# Reading the interface of a minibinder against a NADAR domain

The most distinctive residue at this site is a tryptophan on a target loop, with a valine and a proline nearby and a stretch of helical surface alongside. The target is a bacterial NADAR domain-containing protein, and the binder is a 90-residue miniprotein. Every structure and binding effect here is a computer prediction, with nothing measured.

Target: MGRAVRGFDDAAWKHAAFDLVVQGNLAKFSQHAAMGEFLLRTGEQVLVEASPYDAIWGIGMAASHADAREPARWRGQNLLGFALMAVRDRLRAG

Starting binder: QLSSEEIAEIIREVLKELDKNPPDPSKIYIYRDKRKGHGFFVRFPFPEPDKSFLKKLSPKLKERLEKAGYSKVNVVASNGRIYIYFWRRR

A model of the two together, with the target as the first chain:
């Protein structure tokens, strides 16, 4: 298994993975009108992936955790939540 | 704590420093997260983003925003837009 090169490639790796996740979810949410409409109804709210086991794509804690409502205290990057906000942005623009 | 105008100016300054034409301030859309007013989601058009530019942009934005008291700065791009997500440090 290849390992990521530290430093330079971390940002490039995250960008490539982020873009793929946005594209996959855009396809999913575009294929199902009810899902797309639900996502659009969240308006401008920050979407949160409450995943206690994923500190990259989730917040690294369950939704029931007291700190789940305090983003400065999250244990994860919430990239999936952020990706879904980008999907929402794309659906709104058409 | 920075105003939306100050955040937009930081972004425009960093883009200029990296030899890019910054978007007009009216094209830099800034959402304030209503959870205690602690976070920002910023987006602006940036056609044809490439990975090497994001490697230069991300640490400069992180440095500037962390000096201003923010944390958890994420800079990502998709579909001709750059998105920046960060939170006020408590």
């Amino acid at each position: 298994m290849g390992r990521a090169v530290r430093g330079f490639d971390d940002a490039a790796w995250k960008h490539a993975a982020f873009d793929l996740v946005v594209q996959g979810n855009l396809a999913k949410f575009s294929q199902h009108a009810a899902m797309g409409e639900f996502l659009l109804r969240t308006g401008e709210q920050v979407l949160v992936e409450a995943s206690p086991y994923d500190a990259i794509w989730g917040i690294g804690m369950a939704a029931s955790h007291a700190d789940a409502r305090e983003p400065a205290r999250w244990r994860g990057q919430n990239l999936l939540g952020f990706a879904l906000m980008a999907v929402r942005d794309r659906l709104r623009a058409g | 704590q920075l105003s939306s105008e100050e955040i937009a100016e930081i972004i425009r300054e960093v883009l200029k420093e990296l030899d890019k034409n910054p978007p007009d301030p009216s094209k830099i859309y800034i959402y304030r997260d209503k959870r205690k007013g602690h976070g920002f989601f910023v987006r602006f058009p940036f056609p044809e983003p490439d990975k090497s530019f994001l490697k230069k942009l991300s640490p400069k934005l992180k440095e500037r925003l962390e000096k201003a008291g923010y944390s958890k700065v994420n800079v990502v791009a998709s579909n001709g837009r750059i998105y920046i997500y960060f939170w006020r440090r408590r």

That tryptophan is target Trp74. Substitutions are always in the binder, and target residues are labelled as such. Each mutant is built on, and compared with, the best design so far, which I call the incumbent.

## The face of the sheet

The Tyr31Ala mutant is predicted to bind about as well as the incumbent. On strand 1, alanine still touches target Glu44 as tyrosine did, while binder Asp33 picks up a hydrogen bond to the backbone of target Val46. The ring seems dispensable, but with no gain the starting design stays.

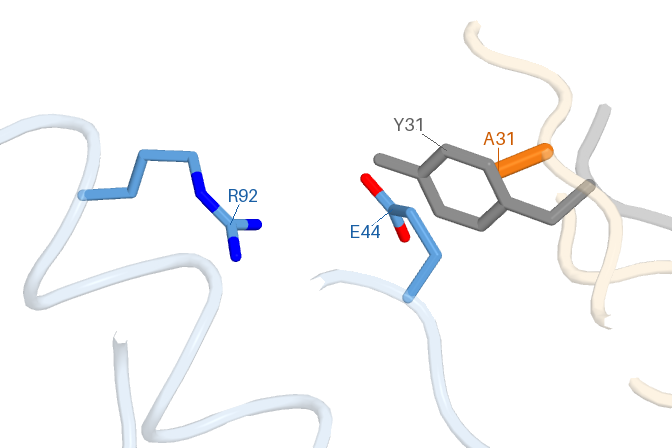
Tyr31Ala near target Glu44 and Arg92, with the old side chain in gray, the new one in orange and target residues in blue. Throughout, dashed lines are the polar contacts of just the one model drawn; the text counts only contacts that most of the models share.

Tyr85Leu gives a predicted loss in affinity. The strand 4 tyrosine rests against target Phe82, and with leucine the complex has no reliable modelled arrangement. A smaller, nonaromatic side chain may leave too little contact in these surroundings.

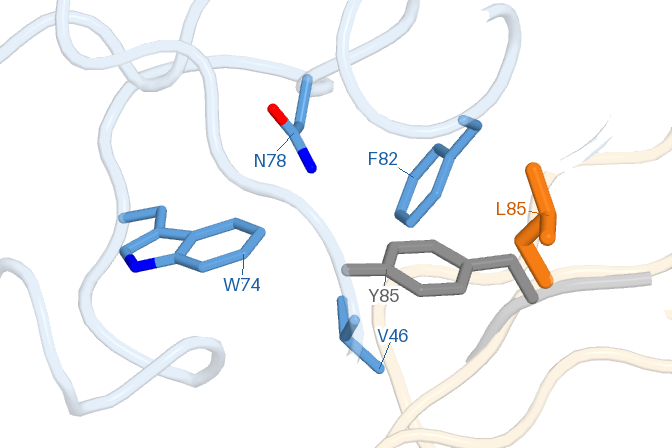
Tyr85Leu with target Val46, Trp74, Asn78 and Phe82.

For Trp87Ile, the computed verdict is strongly detrimental. Also on strand 4, the tryptophan covers target Val46, Pro71 and Trp74, whereas the mutant cannot be placed with confidence. Isoleucine is hydrophobic too, so the likely problem is shape: a short, branched chain cannot replace a broad, flat ring.

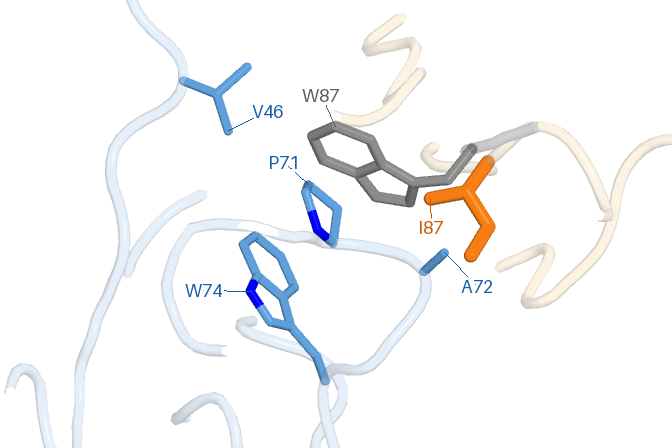
Trp87Ile with target Val46, Pro71, Ala72 and Trp74.

## Helix 2 and the surrounding strands and loops

Lys51Tyr + Tyr83Glu + Arg88Phe is predicted to be a far worse binder, with no dependable docked structure. In the incumbent, Lys51 on helix 2 touches target Ala16, and loop residue Arg88 only grazes target Ala72. Tyr83 on strand 4 lies against target Ala86 and hydrogen-bonds to target Asp89. Putting glutamate beside that aspartate is my main suspect, though a triple mutant cannot prove it.

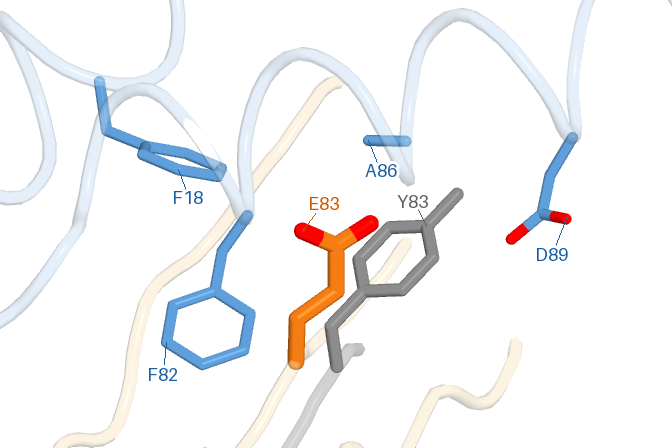
Tyr83Glu with target Phe18, Phe82, Ala86 and Asp89.

Lys36Arg + Val76Trp brings a large drop in computed affinity and leaves the binding geometry uncertain. Loop residue Lys36 hardly reaches target Glu70, while Val76 on strand 3 sits against target Phe18. Tryptophan may be too bulky there, but the two effects cannot be separated.

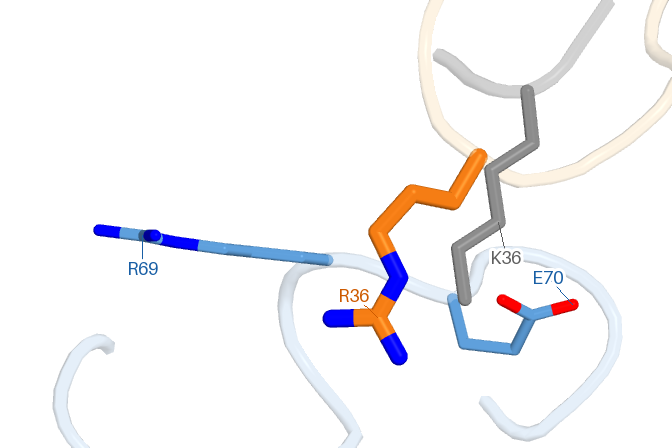
Lys36Arg near target Arg69 and Glu70, with the mutant laid onto the earlier design's pose.

Lys51Glu comes out inconsequential in the prediction. The helix 2 contact shifts from target Ala16 to target Ala12. Since reversing the charge makes little difference, the lysine probably contributes little electrostatically.

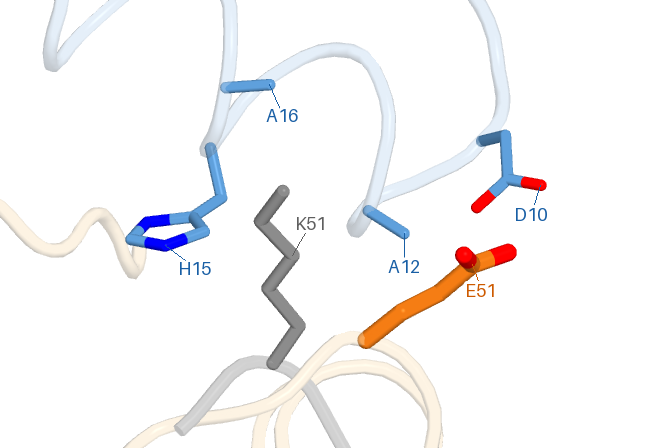
Lys51Glu with target Asp10, Ala12, His15 and Ala16.

Arg88Phe alone is expected to bind about as well as the incumbent. Either side chain merely brushes target Ala72, so the ring has almost nothing to bury itself against. This makes it an unlikely cause of the triple mutant's loss.

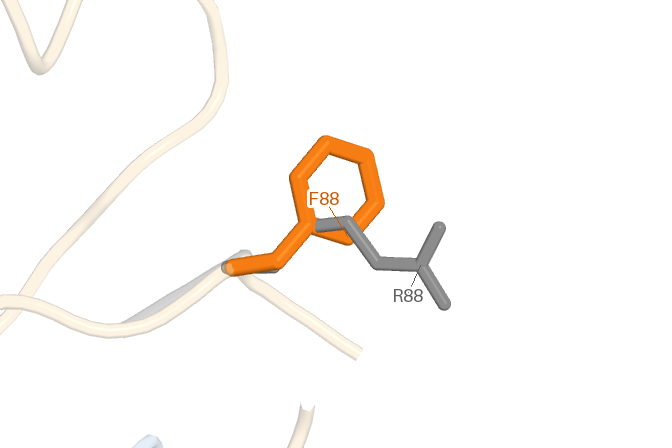
Arg88Phe, with no target residue close enough to be drawn.

## Around target Trp74 and Phe82

Lys36Leu yields a predicted gain in affinity and becomes the incumbent. Where lysine barely met target Glu70, leucine nestles against target Val46, Arg69, Pro71 and Trp74. Binder Lys51 and Lys55 also pick up target Ala12, and binder Val76 reaches target Lys14. The likely benefit is that an uncharged, greasy side chain helps cover the patch that binder Trp87 already uses.

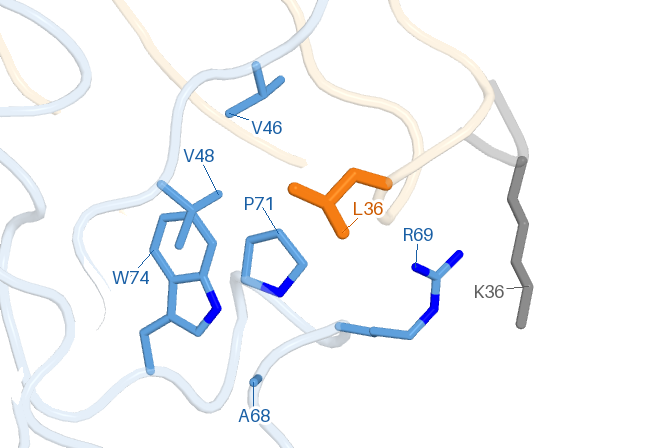
Lys36Leu with target Val46, Val48, Ala68, Arg69, Pro71 and Trp74, with the old binder laid onto the new pose.

Asn74Gln is modelled as detrimental. On strand 3, asparagine hydrogen-bonds to target Lys14 and touches target Phe82. Glutamine, one carbon longer, instead leans on target Gln77 and bonds to its backbone. The new contacts of binder Lys55 and Val76 disappear too, so the exchange appears to cost more than it returns.

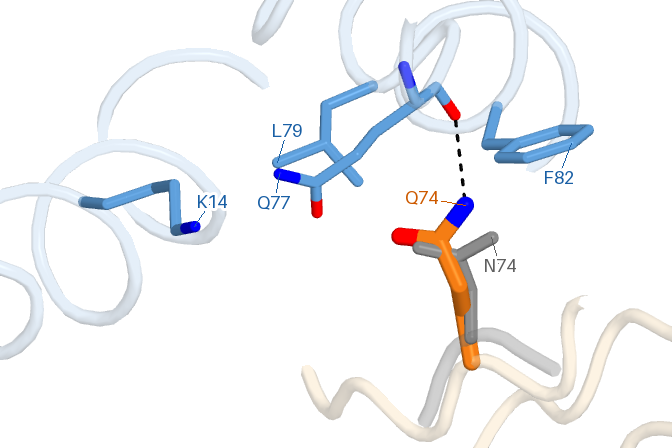
Asn74Gln with target Lys14, Gln77, Leu79 and Phe82.

The Ser71Ala mutant is predicted to match the incumbent. This loop serine only skims target Ala72, and alanine makes no consistent contact at all. The hydroxyl seems to add little.

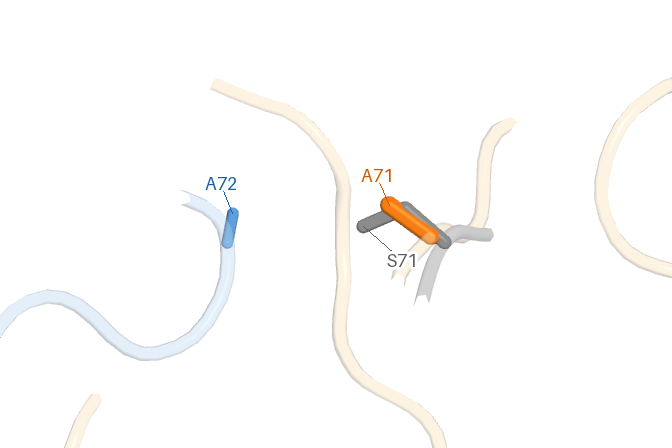
Ser71Ala beside target Ala72.

Tyr83Ala causes a large predicted loss, and no trustworthy complex emerges. Alanine removes both the ring that lies on target Ala86 and the hydroxyl that bonds to target Asp89, so we cannot tell which matters more. It does show that losing this tyrosine could by itself explain the triple mutant containing Tyr83Glu.

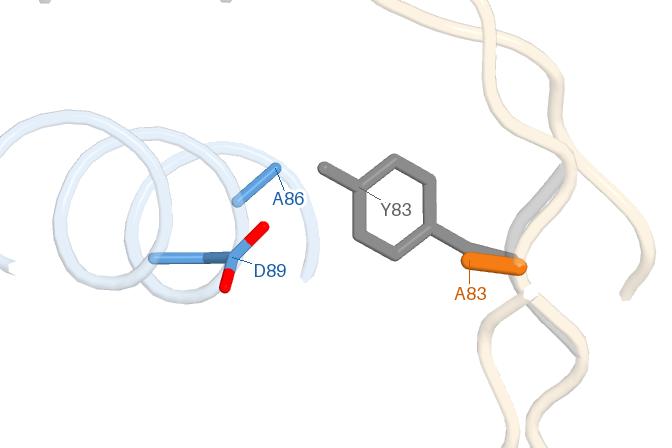
Tyr83Ala near target Ala86 and Asp89, with the mutant laid onto the earlier design's pose.

## The rim and the aromatic contacts

The computed verdict on Lys55Asp + Ser71Phe + Asn79Gly is beneficial, and all three are carried forward. On helix 2, Asp55 replaces lysine's packing on target Ala12 with a hydrogen bond to its backbone, although it sits near the like charge of target Asp9. Phe71 makes real contact with target Ala72, which serine only skimmed. In another loop, Gly79 largely gives up asparagine's contact with target Arg90, while neighboring Ser78 gains a hydrogen bond to target Gln23. Added nonpolar contact and a more accommodating turn are both plausible, but no single substitution can take the credit.

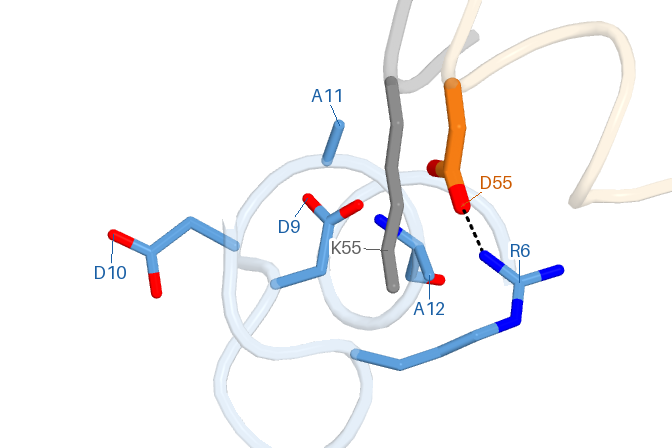
Lys55Asp with target Arg6, Asp9, Asp10, Ala11 and Ala12.

Lys51Ala should bind about as well as the incumbent, according to the prediction. Alanine keeps the contact with target Ala12. Together with the glutamate result, this suggests that neither length nor charge matters much here.

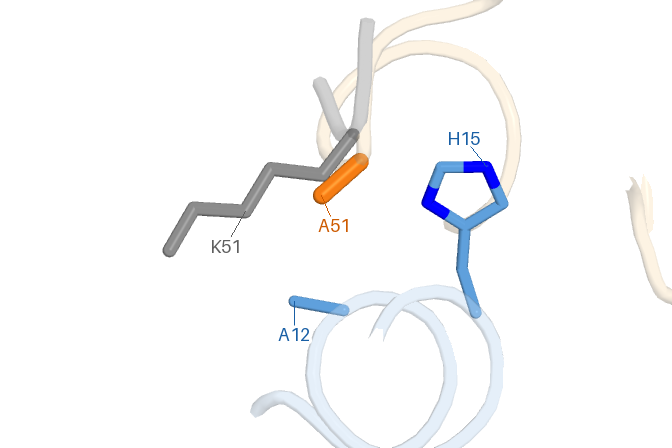
Lys51Ala with target Ala12 and His15.

Trp87Phe gives a predicted gain and takes over as the incumbent. Phenylalanine touches the same target residues that tryptophan does at this stage: Val46, Pro71, Trp74 and Phe82. Elsewhere, binder Phe71 reaches target Pro71, binder Asn74 regains target Phe82, and binder Phe41 meets target Asp89. Given the isoleucine result, I infer that the site favors a flat ring, and that a smaller one lets its neighbors settle. Binder Tyr83 loses its hydrogen bond to target Asp89 along the way, so that bond looks negotiable.

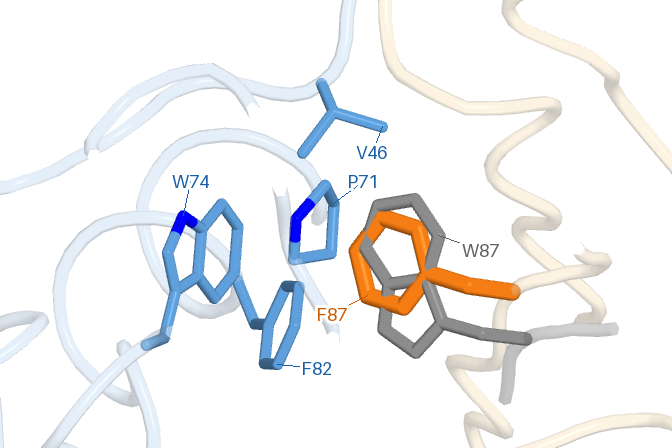
Trp87Phe with target Val46, Pro71, Trp74 and Phe82.

## The strands and loops along the target helices

Phe41Trp + Lys51Arg + Lys72Arg is inconsequential for predicted binding. On strand 2, Trp41 keeps target Met85 but loses target Asp89, and Arg51 shifts from target Ala12 to target Ala16. Loop residue Arg72 trades lysine's packing on target Pro71 and Ala72 for contact with target Trp74 and hydrogen bonds to the backbone of target Pro71, Trp74 and Gly76. Those bonds bring no net gain, perhaps because exposed polar groups already bond well to water.

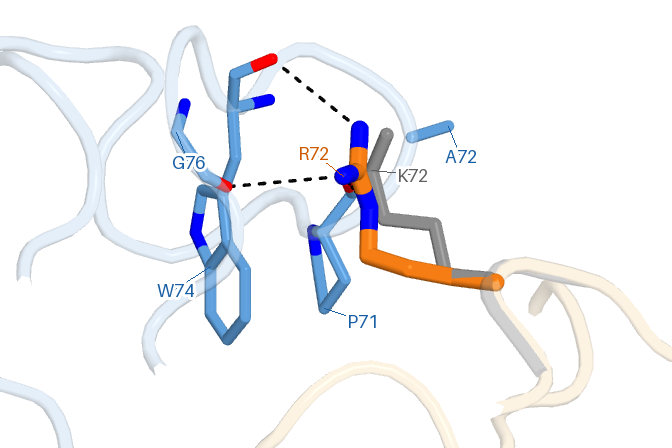
Lys72Arg with target Pro71, Ala72, Trp74 and Gly76.

Leu54Lys + Phe71Lys + Ser78Ala is predicted to bind worse than the incumbent. On helix 2, position 54 leaves target His15 for target Ala12, while Lys71 keeps target Ala72 but loses target Pro71. On strand 3, Ala78 still touches target Phe18, Asp19 and Val22, but cannot make serine's hydrogen bonds to target Asp19 and Gln23. Both the lost nonpolar contacts and the missing hydroxyl could contribute.

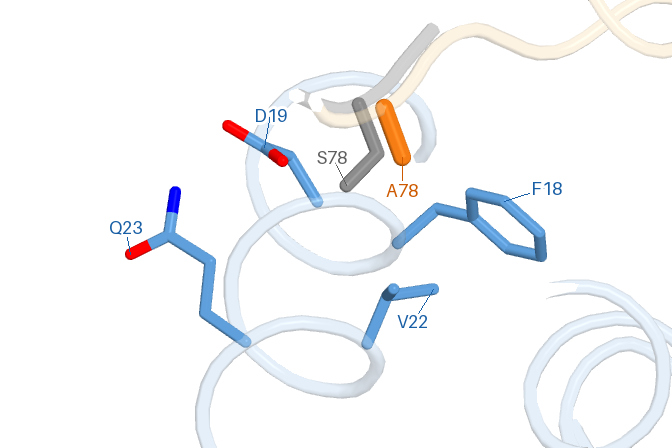
Ser78Ala with target Phe18, Asp19, Val22 and Gln23.

Val76Met + Tyr85Leu produces a gain in computed affinity, and the pair is kept. Methionine retains valine's contacts with target Lys14, His15 and Phe18 and extends to target Leu79 and Phe82. Leucine stays against target Phe82 and Met85, giving up tyrosine's hydrogen bond to the backbone of the former. Binder Phe41 and Tyr83 now reach target Phe82 too, while binder Phe87 leaves it and binder Asn74 loses its bond to target Lys14.

Recall that Tyr85Leu alone lowered predicted binding in the starting design. The flexible methionine may fill space that the smaller leucine leaves, but the intervening substitutions could also explain the difference.

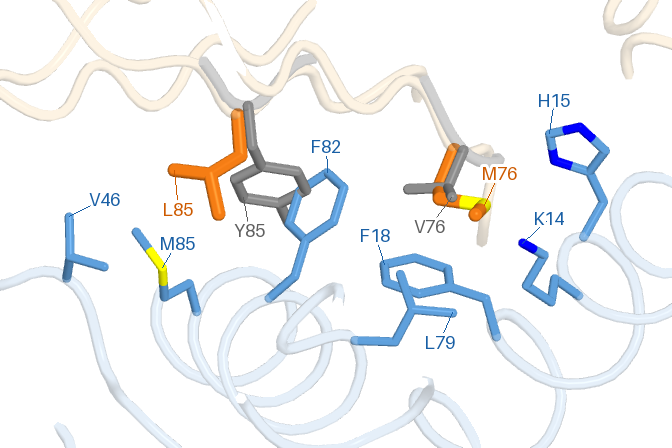
Val76Met + Tyr85Leu with target Lys14, His15, Phe18, Val46, Leu79, Phe82 and Met85.

Phe41Tyr + Asn74Gln is modelled as inconsequential, so the incumbent stays. Tyr41 keeps target Met85 but loses target Phe82 and Asp89, while binder Arg43 gains a salt bridge to target Glu44. Gln74 again bonds to the backbone of target Gln77, this time holding on to target Phe82. Glutamine may cost less than before because asparagine's bond to target Lys14 is already gone, though the accompanying tyrosine clouds the comparison.

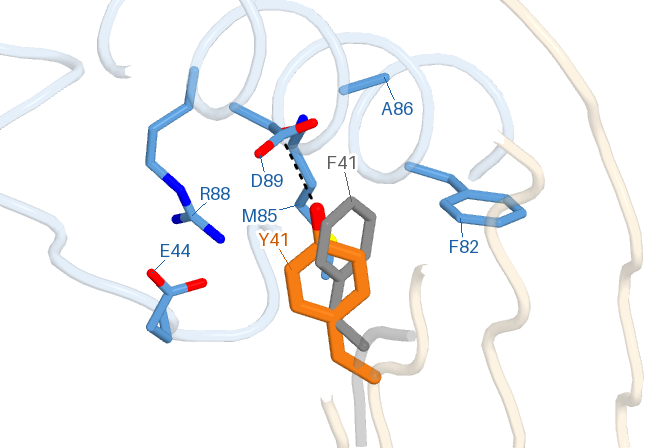
Phe41Tyr with target Glu44, Phe82, Met85, Ala86, Arg88 and Asp89.

## What this target wants from a binder

The best design carries Lys36Leu + Lys55Asp + Ser71Phe + Val76Met + Asn79Gly + Tyr85Leu + Trp87Phe. It is predicted to bind far better than the start, with a confidently modelled interface.

Final binder: QLSSEEIAEIIREVLKELDKNPPDPSKIYIYRDKRLGHGFFVRFPFPEPDKSFLDKLSPKLKERLEKAGYFKVNVMASGGRIYILFFRRR

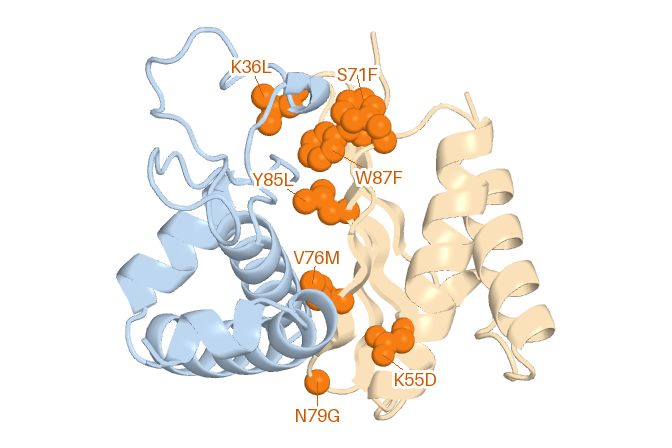
The final complex, with the target in pale blue, the binder in pale orange and side chains that differ from the start as orange spheres.

The predictions favor nonpolar cover on two neighboring surfaces. The patch formed by target Val46, Pro71 and Trp74 suits leucine at binder position 36 and an aromatic ring at 87, preferably phenylalanine. Binder Phe71 adds contact at its edge. The helical surface around target Phe82 takes binder Phe41, Met76, Tyr83 and Leu85. Tyr83 has the clearest individual support there, while Met76 and Leu85 are supported only as a pair.

Polar contacts border these surfaces. Binder Ser78 hydrogen-bonds to target Asp19 and Gln23, and binder Arg43 forms a salt bridge with target Asp89, although neither is tested alone. Binder positions 31, 51 and 88 look tolerant and offer little gain from the substitutions tried.

The predictions argue against removing the ring at 83 or 87, and against lengthening Asn74 or shrinking Tyr85 without regard to the neighbors. More tentatively, they disfavor an acid at 83, tryptophan at 76, and lysines in place of the nonpolar residues at 54 and 71. Overall they favor side chains shaped to fit the nonpolar surfaces over extra bulk or additional hydrogen bonds at the rim.